# Reshaping a nanobody against a fructose phosphotransferase

The surface this nanobody covered on protein-N(pi)-phosphohistidine--D-fructose phosphotransferase was mostly helical. It ran from a largely hydrophobic patch to a stretch rich in glutamate, glutamine and lysine. The effects on binding described here are predictions from computed structures, and experiments might disagree.

Target sequence: MKIVGVAACITGVAHTYMAQEAIEQECKKRGYDVKVETQGGMGIENELSEDEIAEADVVILAIAIGIEGVERFEDKEDAGLVISLNPAEVVRDPAAIIDRAEKLAS

Starting nanobody: QVQLQESGGGLVQAGGSLRLSCKASGIVFRIKYTTWYRQAPGKERELVALILPDGDGATVDSVKGRFTISRDNVQNTVYLEMNNLKPEDTAVYYCNARLRGSTESYWGQGTQVTVSS

Here is the predicted structure of the unmutated complex.
Amino acid sequence: MKIVGVAACITGVAHTYMAQEAIEQECKKRGYDVKVETQGGMGIENELSEDEIAEADVVILAIAIGIEGVERFEDKEDAGLVISLNPAEVVRDPAAIIDRAEKLAS
Amino acid sequence: QVQLQESGGGLVQAGGSLRLSCKASGIVFRIKYTTWYRQAPGKERELVALILPDGDGATVDSVKGRFTISRDNVQNTVYLEMNNLKPEDTAVYYCNARLRGSTESYWGQGTQVTVSS
Repeated sequence: MKIVGVAACITGVAHTYMAQEAIEQECKKRGYDVKVETQGGMGIENELSEDEIAEADVVILAIAIGIEGVERFEDKEDAGLVISLNPAEVVRDPAAIIDRAEKLAS
Repeated sequence: QVQLQESGGGLVQAGGSLRLSCKASGIVFRIKYTTWYRQAPGKERELVALILPDGDGATVDSVKGRFTISRDNVQNTVYLEMNNLKPEDTAVYYCNARLRGSTESYWGQGTQVTVSS
């Protein structure tokens, strides 16, 4: 399974990285391909390409603020393949979020 | 290429305090951030705190106000200060160092924390 995501948190870089870490470690544990872009005080890091988004099975937007380039996800959103939530939710229970991703892709 | 060694665990009564250490060696300049995880018996491993090399850090909400993450860059050591400990904090605590530019990370061996009621 291929998962891509964006993490962006208003409280700071550490909270943004916590959301990225939670998604990536749970995907790694399950043997999934994963790439999580971060947007915040360090700018855009680990930026997702259009090909990477197109090839992904599910998109996870762990965001608490508006993000740059949100239009890149329009096709996935129209297909019902985007999960949007606050960063704190994914940190609280990343297994549940990846379980939701599995159900969307099935 | 990065080795992590946890220490500071032990047995403590509820309301007590412990300070965990995670000493890093090897190519420490490649570390993007360090995390503390914990795993209670029969439960999945959960993220507790994260800190950047510049000292910017955060904890999860469930331990906010009780746990503090910090670092000493001279010693290449990350600390987790745990106050007002509760029996539900009983777990093996692991540190993890995530490298820049990839999903590559390294785990320590873990240190046991046991909080008696």

Residues are numbered sequentially along each chain, without an antibody numbering scheme. Every change was in the binder, and the residues it is described as contacting are the target's. Each mutant was built from and compared with the best design so far, the current lead.

1. D56R replaced a CDR2 aspartate that only grazed the target's V13 and A14. The calculation had no real preference, so the starting design remained the current lead. Arginine rested against V13, but its positive charge found no partner, which may explain the indifference.

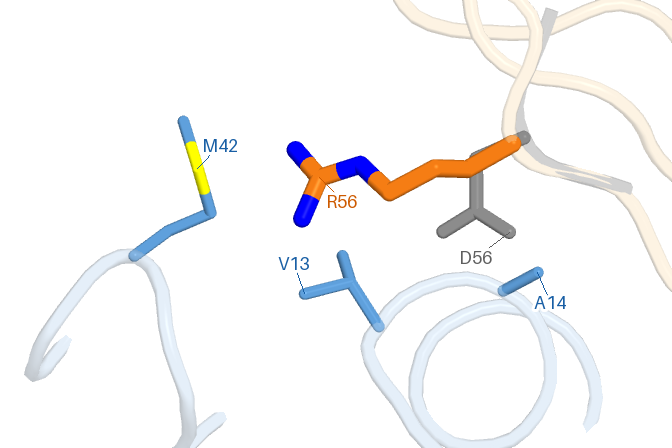
D56R near target V13, A14 and M42, with the old side chain gray, the new one orange and target residues blue. In every panel, a dashed line is a polar contact in that particular model; a bond that most other predictions lack is treated as absent in the text.

2. T103I changed a CDR3 threonine that lay against E24 and hydrogen-bonded through its backbone to K28. The calculation favored this mutant, which became the current lead. Isoleucine kept those contacts and reached V34 on a target strand, while binder S105 gained a hydrogen bond to K28. A larger, nonpolar side chain probably suited the neighboring valine.

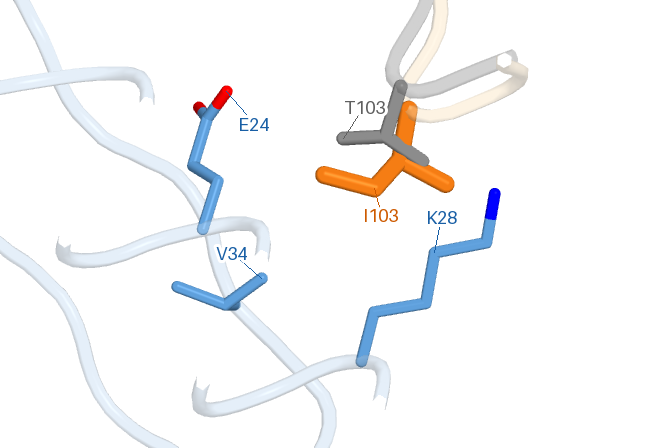
T103I with target E24, K28 and V34.

3. L50I and R98K altered a CDR2 leucine sitting on A14, Y17 and M18, and a CDR3 arginine salt-bridged to E21 and E24. By the model, binding was about equally likely, and neither was kept. Both replacements held the same partners, as their similar chemistry would suggest, though binder L47 and I103 lost some contacts.

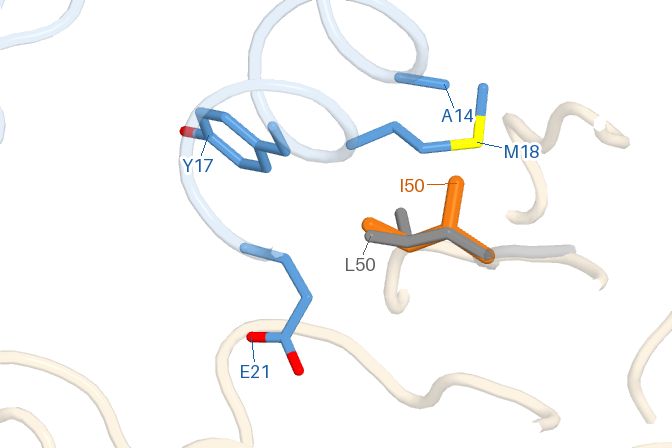
L50I with target A14, Y17, M18 and E21.

4. L50Q, A58G and S105D changed that leucine, a CDR2 alanine against H15, and the CDR3 serine bonded to K28. The calculation strongly disfavored the trio. Glutamine hydrogen-bonded to the M18 backbone but left A14, and glycine gave up H15. Aspartate formed a salt bridge with K28 while sitting near the like-charged E21. Weaker hydrophobic packing was a plausible cause, though no change was isolated.

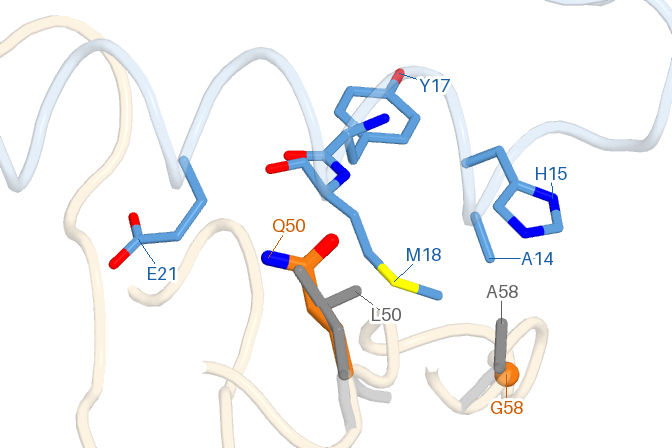
L50Q and A58G with target A14, H15, Y17, M18 and E21.

5. K32T and L52P replaced a CDR1 lysine that lay on Y17 and hydrogen-bonded to Q20, and a CDR2 leucine covering V13, A14 and Y17. This mutant was far less likely to bind, by the model. Threonine made no lasting contact, proline kept only Y17, and binder Y33 lost E21. The shorter side chains probably could not span the same surface.

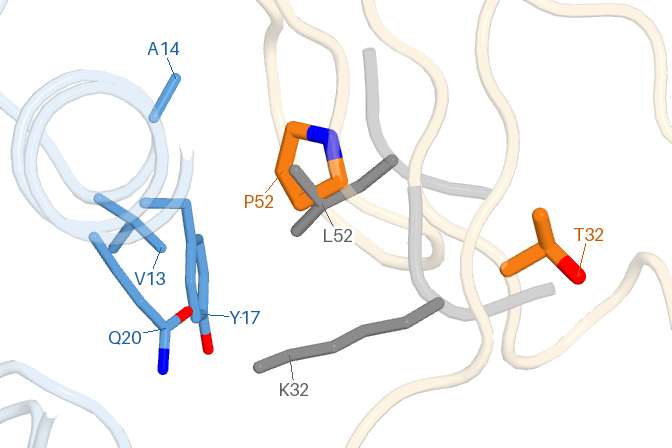
L52P and K32T with target V13, A14, Y17 and Q20.

6. Y33R exchanged a CDR1 tyrosine that nestled against Y17 and E21 and hydrogen-bonded to the latter. It was disfavored by the calculation. Arginine formed salt bridges with E21 and E24 and bonded to Q20, but left Y17. Binder K32 lost its own Q20 bond, and L52 lost A14. The new charge pairs apparently did not repay the disturbance around them.

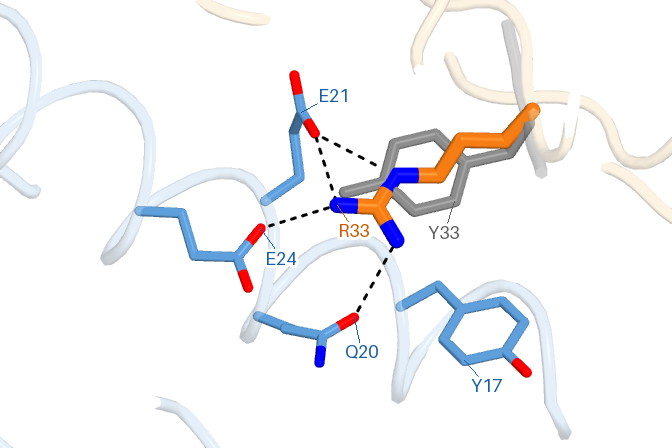
Y33R with target Y17, Q20, E21 and E24.

7. D56E lengthened the aspartate at the edge of V13 and A14 by one carbon. The model found binding neither more nor less likely, and the current lead stayed. Glutamate reached both residues and hydrogen-bonded to their backbone. Such bonds compete with water, which may have limited their value.

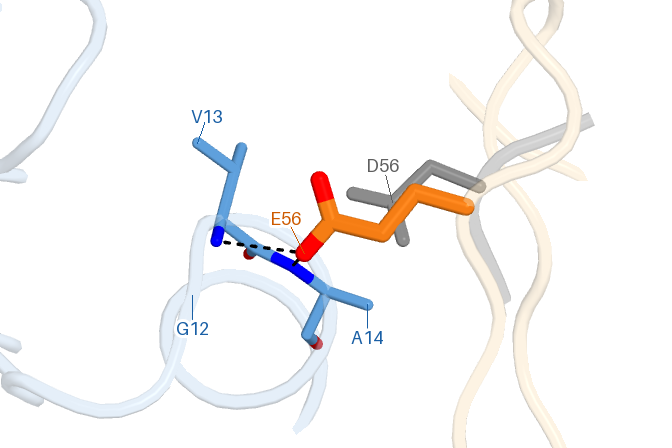
D56E with target G12, V13 and A14.

8. Y33K put lysine in place of the tyrosine on Y17 and E21. By the model, binding became much less likely. Lysine paired with E21 and bonded to Q20 without covering Y17. Again binder K32 lost Q20 and L52 lost A14, and I103 also left E24. A flexible cation seemed a poor substitute for the ring.

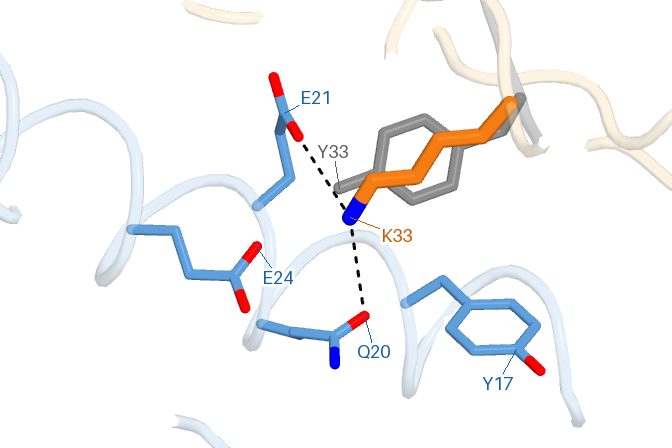
Y33K with target Y17, Q20, E21 and E24.

9. G57S added a side chain to a CDR2 glycine that brushed A14. The calculation rated it about level with the current lead, and it was dropped. Serine only skimmed A14 and H15. Binder D56 gained a bond to the A14 backbone and A58 settled onto A14 and M18, without a clear predicted benefit.

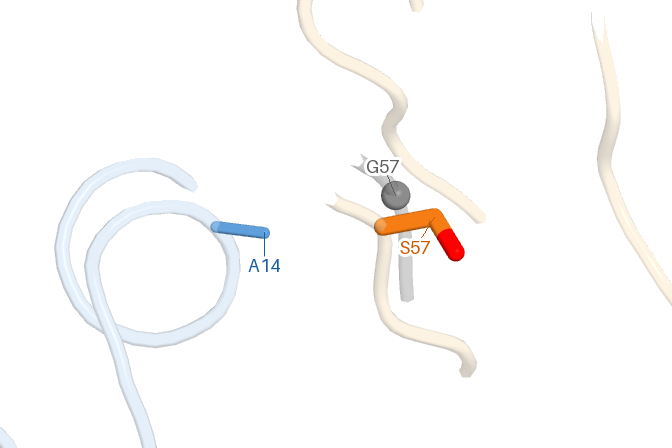
G57S with target A14.

10. L50F and I103V enlarged the leucine on A14, Y17 and M18 and trimmed the isoleucine on E24 and V34. The pair was heavily disfavored by the calculation, which could not place the nanobody reliably. The ring may have crowded the helix, but the shortened valine could also have contributed.

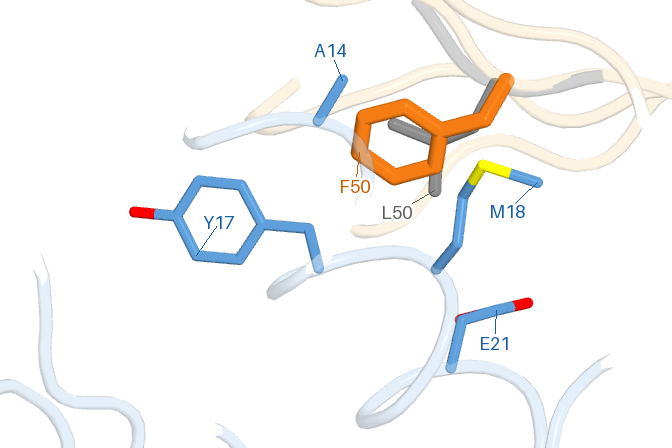
L50F with target A14, Y17, M18 and E21.

11. Y33T, L50Y and I103L changed the tyrosine on Y17 and E21, the leucine on the hydrophobic patch, and the isoleucine beside V34. The model judged binding far less likely and gave no dependable arrangement. Removing one ring and adding another may have spoiled the fit around Y17, though the effects could not be separated.

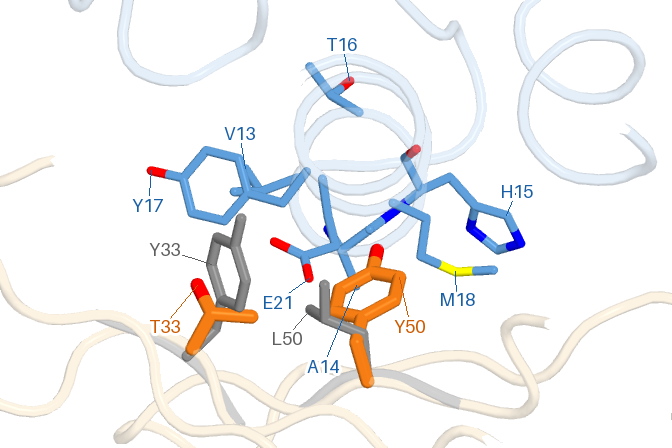
L50Y and Y33T laid onto the current lead's pose, with target V13, A14, H15, T16, Y17, M18 and E21.

12. Y33R and S105T replaced the tyrosine on Y17 and E21 and the serine bonded to K28. The calculation strongly disfavored them. Arginine made its salt bridges and this time touched Y17, yet binder K32 and L52 suffered the same losses as before. Threonine scarcely reached K28, and binder I103 lost its backbone bond there. Since Y33R alone cost less, S105T probably added to the penalty.

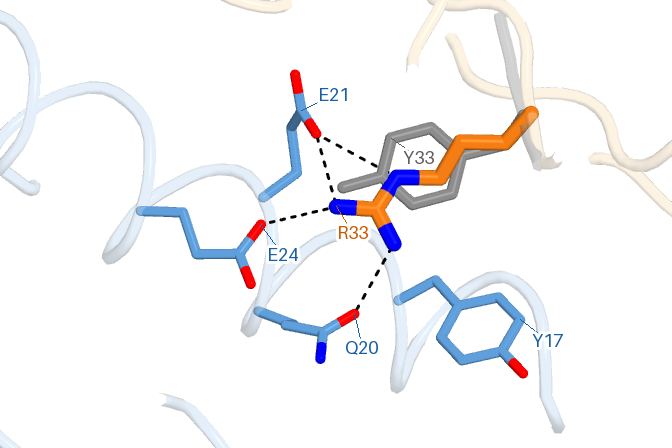
Y33R with target Y17, Q20, E21 and E24.

13. T35Y, L50W and N96H enlarged a CDR1 threonine grazing E21, the leucine on A14, Y17 and M18, and a CDR3 asparagine skimming E21 and Q25. This mutant was much less likely to bind, by the model, and its position on the target was uncertain. So much added bulk may not have fitted against the helix.

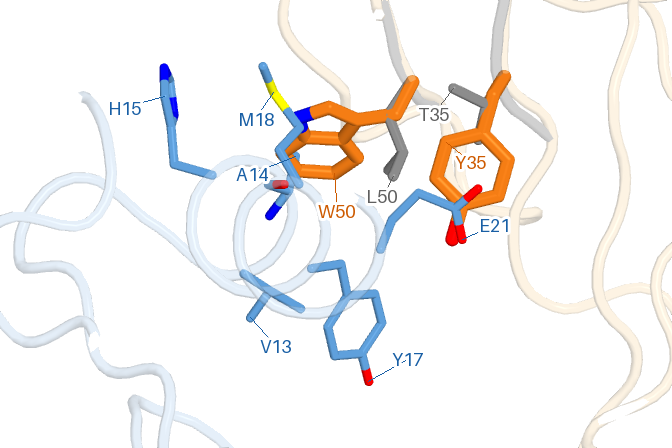
L50W and T35Y laid onto the current lead's pose, with target V13, A14, H15, Y17, M18 and E21.

14. K32Y and T59I changed the lysine on Y17 and Q20 and a CDR2 threonine at the fringe of H15 and M18. The calculation disfavored this by a wide margin. Tyrosine found no stable partner and isoleucine stayed peripheral. Binder A58 and V60 gained packing, but Y33 and Y37 no longer pressed against E21. As in mutant 5, losing the lysine's contacts was a likely contributor.

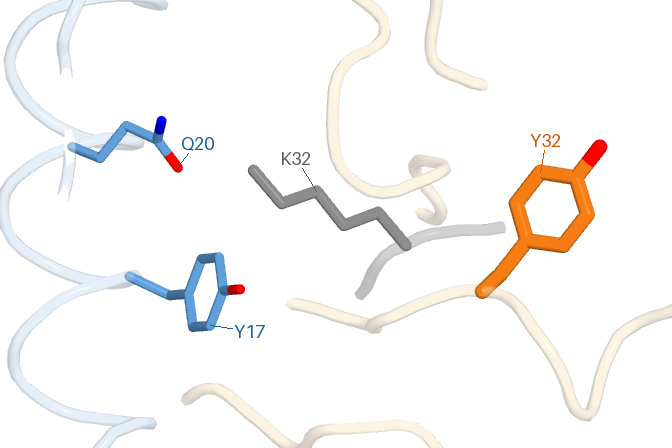
K32Y with target Y17 and Q20.

15. L50S, L52M and D56H replaced both CDR2 leucines on the hydrophobic patch and the aspartate bordering V13 and A14. By the model, binding was far less likely. No trustworthy complex emerged, so contacts could not explain the result, although serine offers little nonpolar surface.

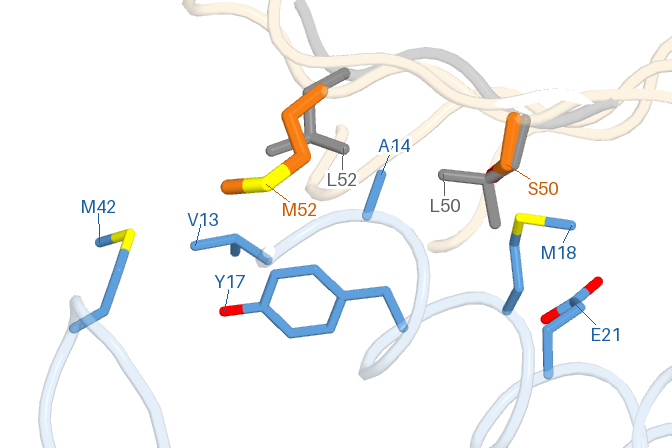
L52M and L50S with target V13, A14, Y17, M18, E21 and M42.

16. L50S alone changed the leucine on A14, Y17 and M18. It was strongly disfavored by the calculation, again without a reliable placement. This change was therefore enough to account for mutant 15. A small polar residue presumably left the hydrophobic patch poorly filled.

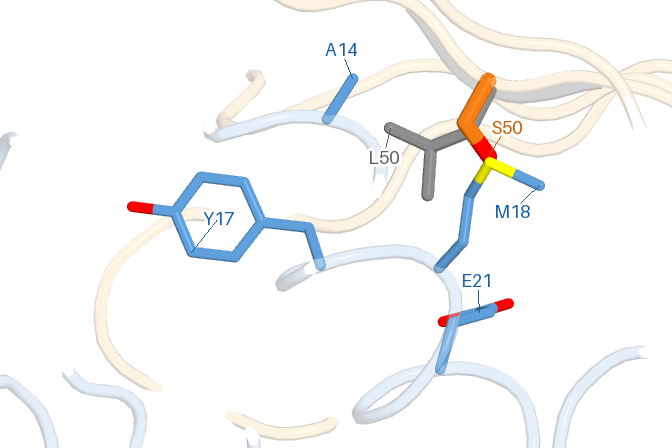
L50S with target A14, Y17, M18 and E21.

17. R30S, L52I and D56E changed a CDR1 arginine with no lasting target contact, the leucine on V13, A14 and Y17, and the aspartate beside them. The model found this mutant more likely to bind, and it became the current lead. Serine stayed clear of the target. Isoleucine held V13 and Y17, binder A58 picked up A14, and glutamate bonded to the V13 and A14 backbone. D56E alone had been neutral, so the gain probably involved the other changes or their combination.

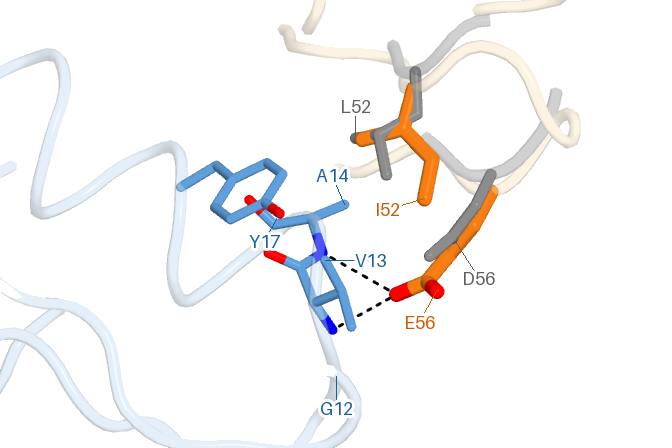
L52I and D56E with target G12, V13, A14 and Y17.

18. I103L and S105D altered the isoleucine then lying on E24 and K28, and the serine then bonded to Q25 and K28. The calculation favored the pair, and both were kept. Leucine packed against E24 and V34 and retained the backbone bond to K28. Aspartate kept Q25 and formed a salt bridge with K28, despite the nearby E21, while binder R98 paired with E21 but sat near the like-charged K28. Better packing or charge pairing could have been responsible. Both changes had appeared in disfavored mutants, which suggests their companions caused those penalties.

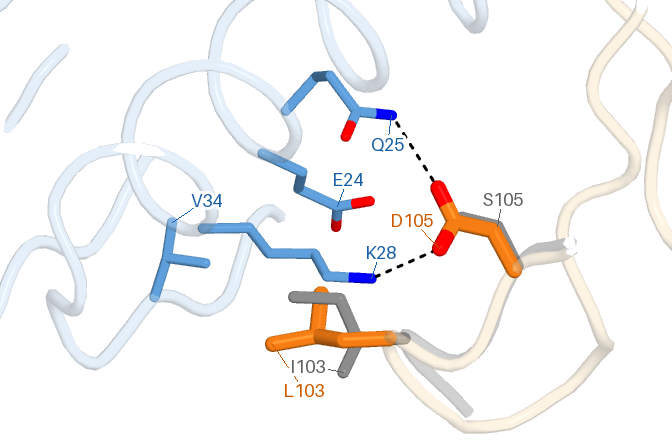
I103L and S105D with target E24, Q25, K28 and V34.

Mutant 18 was the best overall, carrying R30S, L52I, D56E, T103L and S105D relative to the start. By the model it was far more likely to bind than the starting nanobody, and its interface was predicted with confidence.

Final nanobody: QVQLQESGGGLVQAGGSLRLSCKASGIVFSIKYTTWYRQAPGKERELVALIIPDGEGATVDSVKGRFTISRDNVQNTVYLEMNNLKPEDTAVYYCNARLRGSLEDYWGQGTQVTVSS

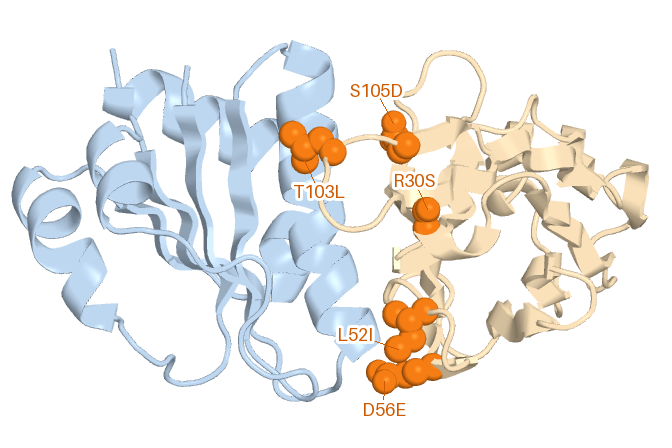
The final complex, with the target pale blue, the binder pale orange and side chains that differ from the start as orange spheres.

The predictions favored medium-sized aliphatic side chains over the target's V13, A14, Y17 and M18: leucine or isoleucine at binder positions 50 and 52. In the middle, they favored keeping binder K32 on target Y17 and Q20, and binder Y33 on target Y17 and E21. Binder Y37 and R98 also held E21 in the final design. At the far end, they favored isoleucine or leucine at binder 103, reaching target V34. Alongside that leucine, aspartate at binder 105 suited target Q25 and K28. Binder positions 56 and 57 tolerated the single changes tried.

The predictions argued against serine at binder 50 and against trading Y33 for a positive charge, even when salt bridges formed. Aromatic residues or glutamine at 50, proline at 52 and replacements for K32 were also disfavored, though each was tested only alongside other changes.